# Reshaping a nanobody for a DUF721 protein

The target is a DUF721 domain-containing protein from Bacteroidota.

Target sequence: MYKKKNPHPASIRKSEATPLGQVINEMFDAYHLNRKVDQTQVVNLWPKIMGKAIASRTKGVFMKDSKLFVTVESSALKQELHMSKERIIYLFREELGKEVVKEIVLL

Starting nanobody, numbered sequentially along its chain: QVQLQESGGGLVQPGGSLRLSCAASGFNFRGFSMRWYRQAPGEEREFVAFISGLAININYADSVKGRFTISRDNGKNTLYLQMNSLKPEDTAVYFCVAQFTPTTASWGQGTQVTVSS

Predicted starting complex, target first:
Amino acid sequence: MYKKKNPHPASIRKSEATPLGQVINEMFDAYHLNRKVDQTQVVNLWPKIMGKAIASRTKGVFMKDSKLFVTVESSALKQELHMSKERIIYLFREELGKEVVKEIVLL
Amino acid sequence: QVQLQESGGGLVQPGGSLRLSCAASGFNFRGFSMRWYRQAPGEEREFVAFISGLAININYADSVKGRFTISRDNGKNTLYLQMNSLKPEDTAVYFCVAQFTPTTASWGQGTQVTVSS
């Protein structure tokens, strides 16, 4: 709801009963929730985009800011993923319709 | 070798419907976004619809929104375009396009759609 019909800018003047501080906090909460949703979508998409073979050899995946951190079982897989970073970022952009992942960090 | 083969075009009256198919082979179909473009006689190619590899992201040109539906069956390596409420302005050759990188794509041969009384 909030990304398409956001609260919510008239908020500053829209209600004498709605303090400015409440409006600002609601905007920050929506921003943080949307960012968390985007990051969760990336983590959930990893196995779907990369396939079962790579997903089964992935020890961990998490987002911090715009960086996707991936821990893999072997140096060979790490090198293969390193060579494919730009393509992987492109695939996430195509599925999400926006650039959520800007960098991939292989651990 | 990449192959894209469109089918389902034909002659239809205004208000009618057609379903286009594009059979894809020679690449990992599921891994790539697909597009439909069209070209009317004497015109430049025009974007029609987009669908991402996992079909999570779907977009349409304004001129076809609400009338056309893009879909894909990744199990059959097939892209579809359902065209409803067809208008004479929809008359064109329709192309299936596989986008491999921002600058590299393969195009099908096209299928003719003619909307006329």

All structures and outcomes here are computed rather than measured, so real binding may differ.

## Candidate 1

Is binding tighter, looser or the same with L54→F + Q99→R + T101→M? Tighter, the prediction says.

In the binder's CDR2 loop, F54 keeps leucine's contacts with target K48 and E95 and also reaches the hydrophobic I49. In CDR3, Q99 and T101 only graze target Y90, whereas R99 rests against it and M101 lies along target E86 and R87. The pose shifts, bringing binder F32 against target L91 and binder S33 more snugly against target E94. The larger side chains probably bury more surface, though none can take sole credit. This becomes the parent sequence.

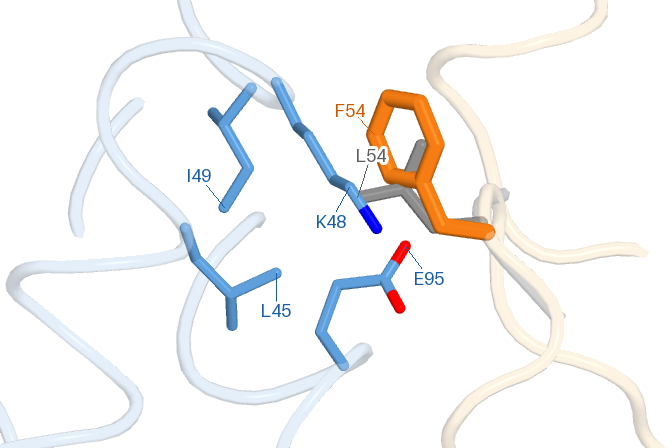
L54→F, with the old side chain in gray, the new one in orange, and target L45, K48, I49 and E95 in blue. These views use one predicted model apiece and draw its polar contacts as dashes; the text follows the consensus of the predictions, so the two can differ.

## Candidate 2

Would F54→L + R99→Q + M101→D disrupt binding? Yes, predicted binding weakens.

The two reversions give up the contact with target I49 and most of that with Y90. Binder D101 loses methionine's contacts with target E86 and R87, perhaps because a short, acidic side chain is a poor neighbor for E86. The parent sequence stays.

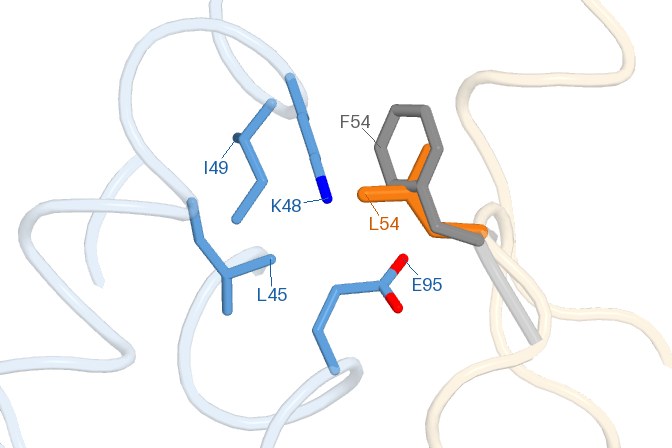
F54→L beside target L45, K48, I49 and E95.

## Candidate 3

What does S33→N + S52→T + P102→L do to binding? It greatly weakens modelled binding.

In the parent sequence, S33 in CDR1 and S52 in CDR2 hydrogen-bond to target E94 and E95 respectively, while binder P102 leans on target Y90. The candidate has no reliable pose and is dropped. Larger side chains may crowd these sites, but there are no new contacts to confirm it.

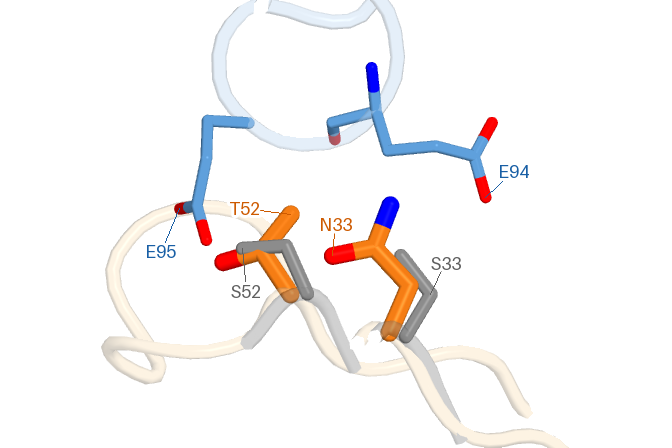
S33→N + S52→T laid onto the parent's pose, with target E94 and E95.

## Candidate 4

In short, what is the expected effect of G53→S? It is expected to diminish binding sharply.

Binder G53 in CDR2 hydrogen-bonds to target E95 through its backbone. Serine could in principle do the same, yet the nanobody can no longer be placed with confidence. A polar hydroxyl may suit this spot poorly, and the substitution is not kept.

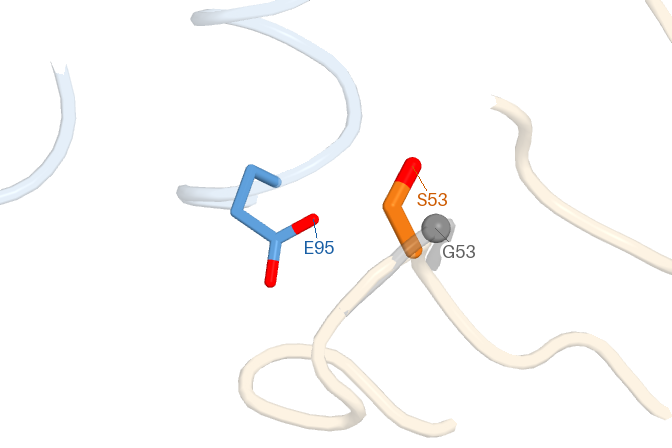
G53→S beside target E95.

## Candidate 5

What is the verdict on S33→K + N57→T + R99→I: tighter, looser or the same? Far looser, by prediction.

Binder S33 normally hydrogen-bonds to target E94, binder N57 to that glutamate's backbone, and binder R99 lies against target Y90. Lysine might seem a natural partner for glutamate, but this combination yields no dependable pose, leaving the cause unresolved. The parent sequence stands.

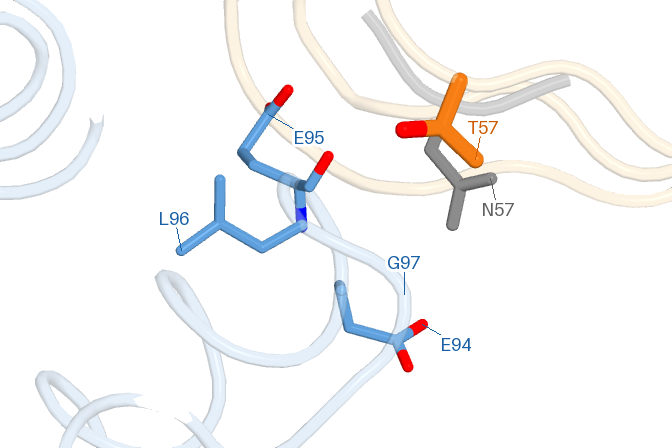
N57→T laid onto the parent's pose, with target E94, E95, L96 and G97.

## Candidate 6

Would G31→W + F32→K + R35→N disrupt binding? Yes, the predicted disruption is severe.

These CDR1 substitutions add bulk where G31 skims target L91, put a charge where F32 touches that leucine, and remove the arginine that forms a salt bridge with target E94. Any of them could explain why no convincing complex emerges, and none is carried forward.

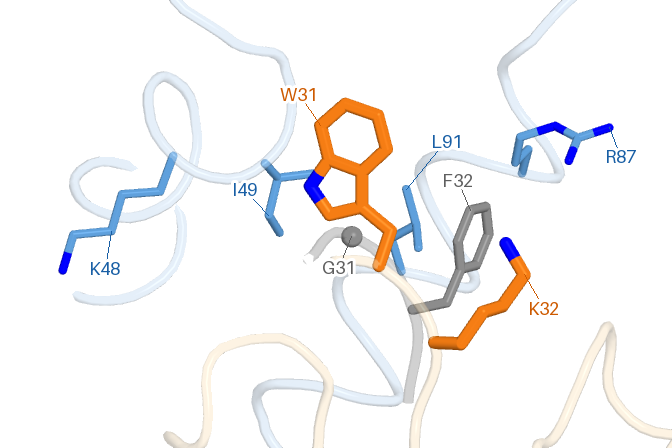
G31→W + F32→K near target K48, I49, R87 and L91.

## Candidate 7

What does S52→Y do to binding? It weakens predicted binding drastically.

Binder S52 tucks against target E95 and hydrogen-bonds to it. Tyrosine also has a hydroxyl, but holds it at the far end of a ring that probably cannot fit here. The pose becomes uncertain, and serine stays.

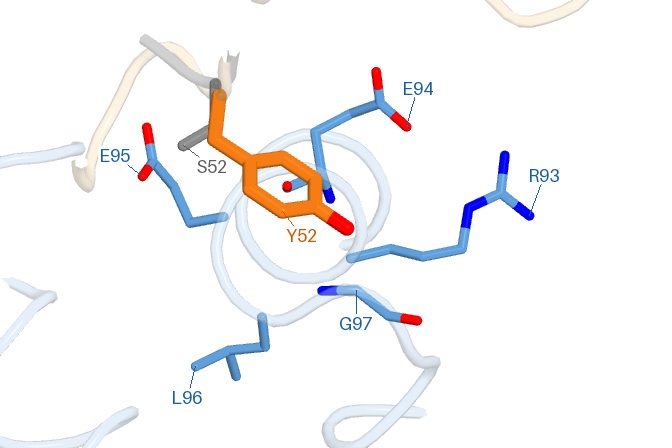
S52→Y laid onto the parent's pose, with target R93, E94, E95, L96 and G97.

## Candidate 8

What effect should we expect from R35→N + G53→L + F54→Y? Binding is expected to fall steeply.

Binder L53 gains contact with target L91, while binder Y54 hydrogen-bonds to the backbone of target K48 but loses I49. Elsewhere, the binder gains contacts with target R87, but its F32, S33 and R99 lose packing. Binder N35 has no steady partner, so the salt bridge to target E94 is gone. That loss plausibly outweighs the gains, although it is not tested alone. The parent sequence is unchanged.

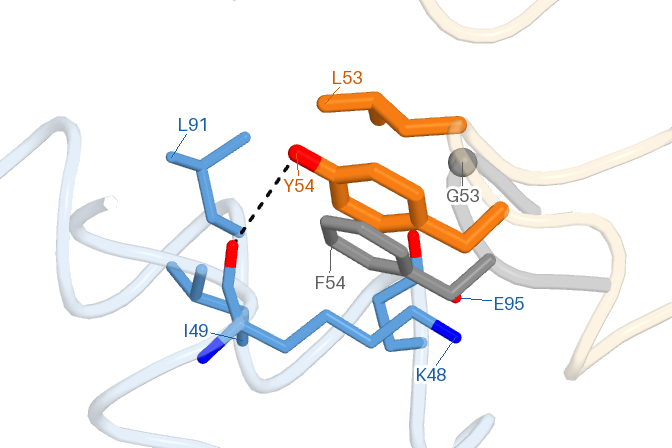
G53→L + F54→Y with target K48, I49, L91 and E95.

## Candidate 9

Does F32→L + S33→G + F50→D leave binding tighter, looser or the same? Much looser, as modelled.

In the parent sequence, F32 touches target L91, while binder S33 and F50 both meet target E94. Glycine removes a hydroxyl, and aspartate would set a negative charge beside that glutamate. Repulsion is a reasonable guess, but no trustworthy pose is available to check it. The candidate is discarded.

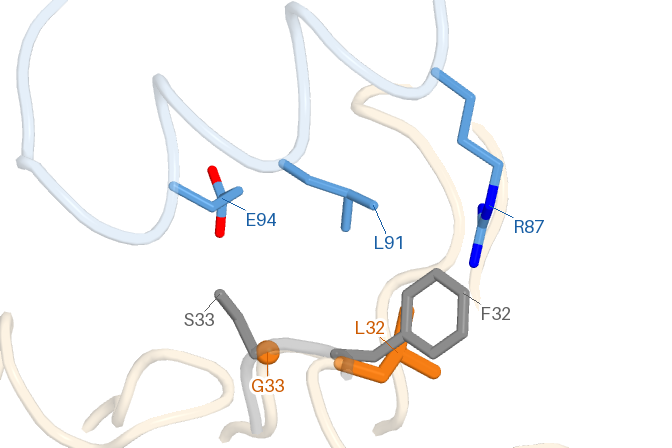
F32→L + S33→G near target R87, L91 and E94.

## Candidate 10

Would S33→G + F54→Y + F100→W disrupt binding? Yes, computed binding suffers badly.

Binder G33 hydrogen-bonds to target E94 through its backbone, without serine's close packing. Binder Y54 again trades target I49 for a bond to the K48 backbone, and binder W100 preserves a backbone bond to target R87. Packing against target E95 passes from binder N57 to I56. The lost serine or I49 contact may matter, but these modest changes do not clearly explain so large a drop. The parent sequence remains.

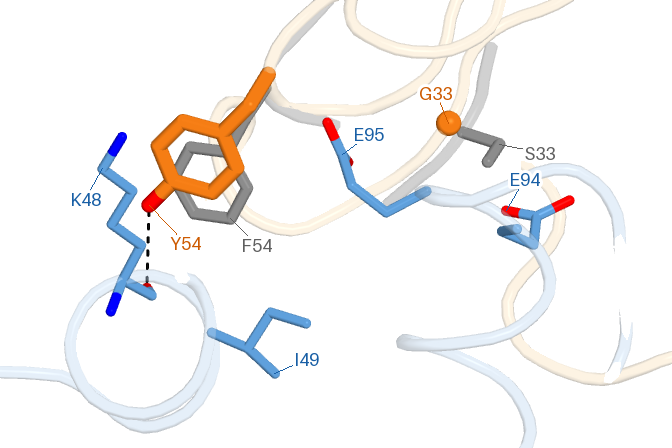
S33→G + F54→Y with target K48, I49, E94 and E95.

## Candidate 11

What happens to binding with S52→I + F54→I + P102→S? It is predicted to weaken greatly.

The binder gives up a hydroxyl that bonds to target E95, an aromatic ring that reaches target I49, and a proline that sits against target Y90. Without a credible pose, these losses cannot be weighed separately. All three substitutions are left behind.

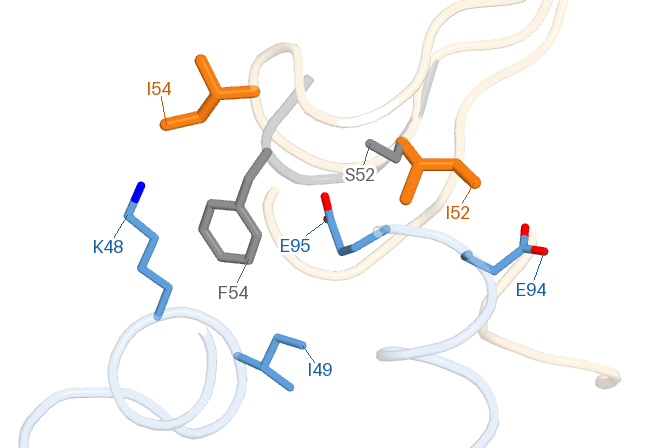
S52→I + F54→I laid onto the parent's pose, with target K48, I49, E94 and E95.

## Candidate 12

Briefly, what is the expected effect of G53→V? It is expected to enhance binding.

Binder V53 keeps the backbone hydrogen bond to target E95 and adds hydrophobic contact with target L91, which binder F32 now leaves. Binder S33 loses some packing, but binder G31 gains a backbone bond to target R87, and binder I56 settles against target E95 with a backbone bond of its own.

A nonpolar side chain probably suits L91 better than serine does. Leucine also reaches it in candidate 8, where its extra size or the accompanying substitutions may cancel the benefit. V53 joins the parent sequence.

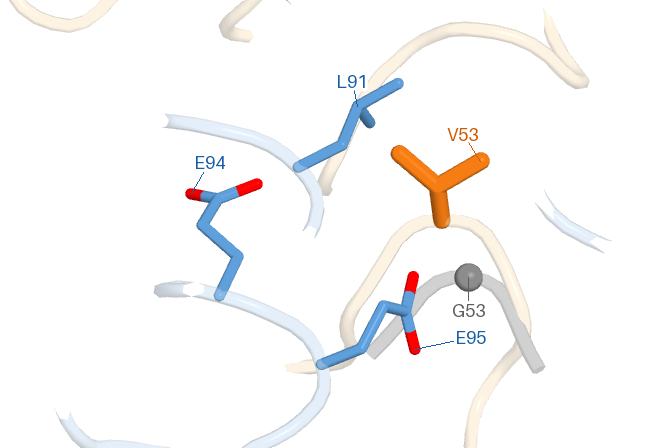
G53→V beside target L91, E94 and E95.

## Candidate 13

Tighter, looser or the same with S33→Y + A55→K + R99→G? The prediction is far looser.

Tyrosine puts a bulky ring where binder S33 bonds to target E94, and glycine removes the side chain lying against target Y90. Binder A55 only brushes target E95, so it has less to lose. No clear pose emerges to identify the cause, and the parent sequence holds.

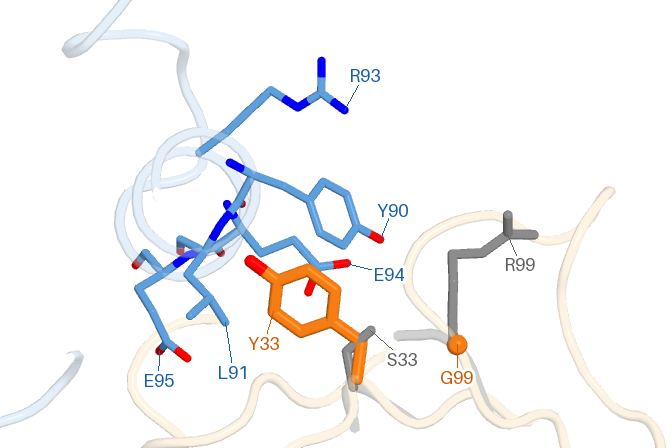
S33→Y + R99→G laid onto the parent's pose, with target Y90, L91, R93, E94 and E95.

## Candidate 14

Would N57→A disrupt binding? Yes, modelled binding drops sharply.

At this CDR2 position, alanine still touches target E95 but lacks the amide that hydrogen-bonds to the backbone of target E94. Because this is the only substitution, that bond appears to be an important anchor. Asparagine is retained.

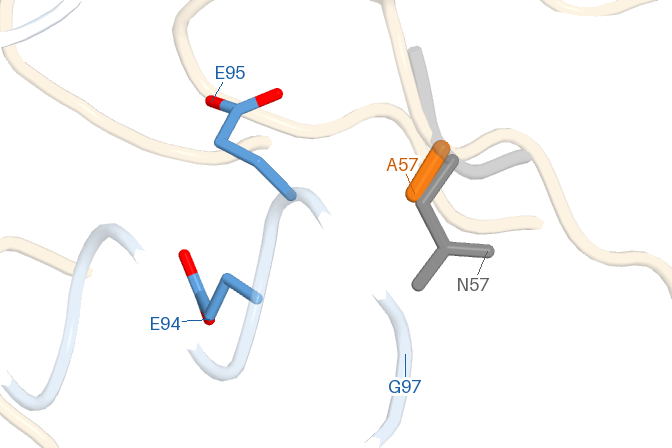
N57→A beside target E94, E95 and G97.

## Candidate 15

What does R35→P + F50→L + F54→G do to binding? It severely weakens predicted binding.

The binder loses both the arginine and the aromatic ring that meet target E94, along with the ring covering target K48 and I49. Proline may also distort the nanobody's own strand. The complex is too uncertain to tell these effects apart, and the candidate is set aside.

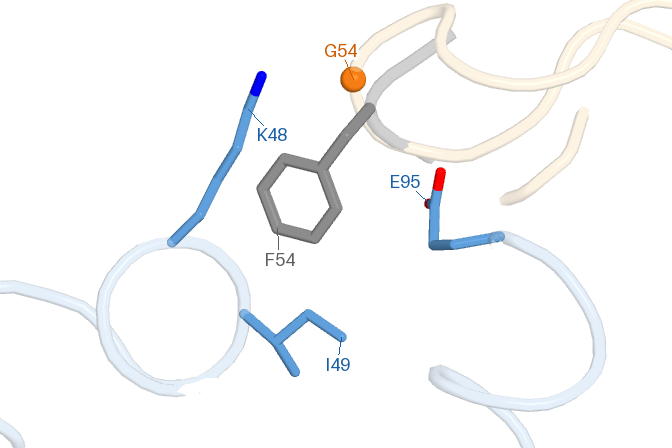
F54→G laid onto the parent's pose, with target K48, I49 and E95.

## Candidate 16

How is S33→Y + S52→Y + F100→W expected to affect binding? It is expected to diminish it greatly.

Tyrosines replace the small binder serines that bond to target E94 and E95, and tryptophan enlarges the ring resting on target R87. No reliable pose results. S52→Y alone has a similar effect in candidate 7, so it may be enough to explain this one. The parent sequence is kept.

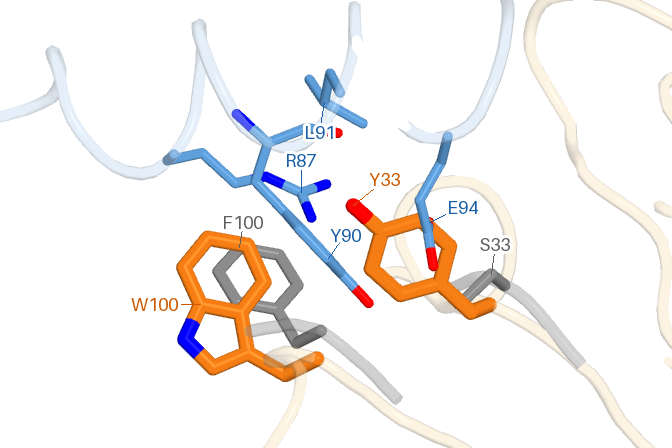
S33→Y + F100→W laid onto the parent's pose, with target R87, Y90, L91 and E94.

## Candidate 17

What is the verdict on F32→Y + A55→K + I56→L: tighter, looser or the same? Tighter, according to the prediction.

Binder Y32, like the phenylalanine it replaces, has no steady target contact, and binder K55 only skims target E95, as alanine does. Binder L56 keeps isoleucine's packing and backbone bond with target E95 and also reaches target L45. This hydrophobic contact is the most visible explanation, though the substitution is not isolated. All three are carried forward.

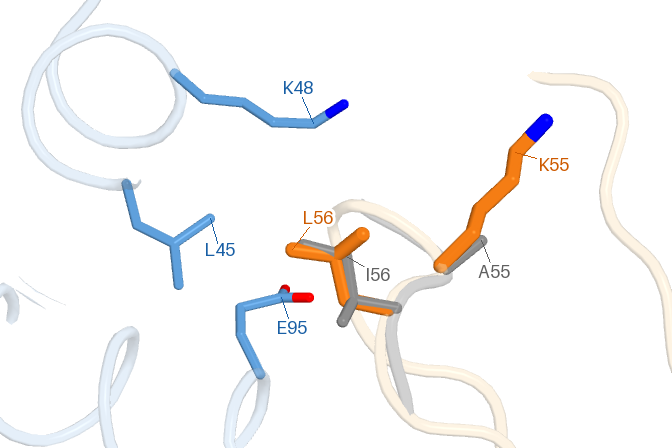
A55→K + I56→L with target L45, K48 and E95.

## The resulting nanobody

Candidate 17 is the best overall, with predicted binding far better than the start and a confidently modelled interface. It carries F32→Y + G53→V + L54→F + A55→K + I56→L + Q99→R + T101→M.

Final sequence: QVQLQESGGGLVQPGGSLRLSCAASGFNFRGYSMRWYRQAPGEEREFVAFISVFKLNINYADSVKGRFTISRDNGKNTLYLQMNSLKPEDTAVYFCVARFMPTTASWGQGTQVTVSS

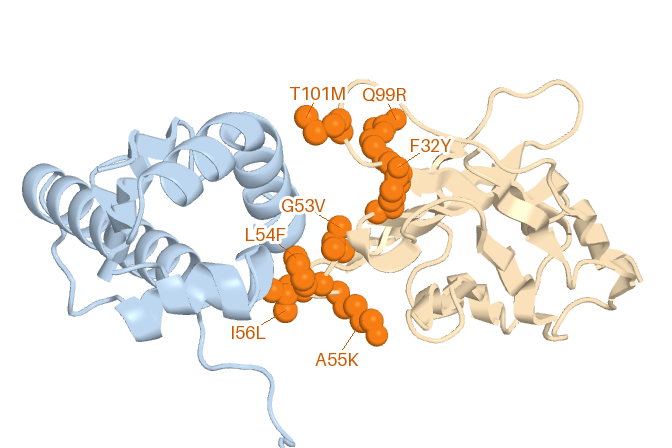
The final complex, with the target in pale blue, the binder in pale orange, and side chains that differ from the start as orange spheres.

## What this target wants from a binder

The predictions favor a close polar fit around target E94 and E95. On the binder, that means small serines at 33 and 52 for hydrogen bonds, R35 for the salt bridge, aromatic F50 alongside, and the N57 amide to reach the target backbone. The backbone of binder residues 53, 54 and 56 also holds target E95.

Around that core, they favor more nonpolar contact: binder V53 against target L91, binder F54 against target K48 and I49, and binder L56 against target L45. In CDR3, R99 and P102 meet target Y90, while binder F100 and M101 cover the patch at target E86 and R87. Of the gains, only V53 is established by a single substitution.

The predictions disfavor tyrosine at binder position 52, serine at 53 and alanine at 57. Every combination that replaces binder S33, R35, F50 or P102 also fares poorly, though the blame there is shared. The favored approach is to preserve the polar network around the glutamates and extend hydrophobic contact at its edges.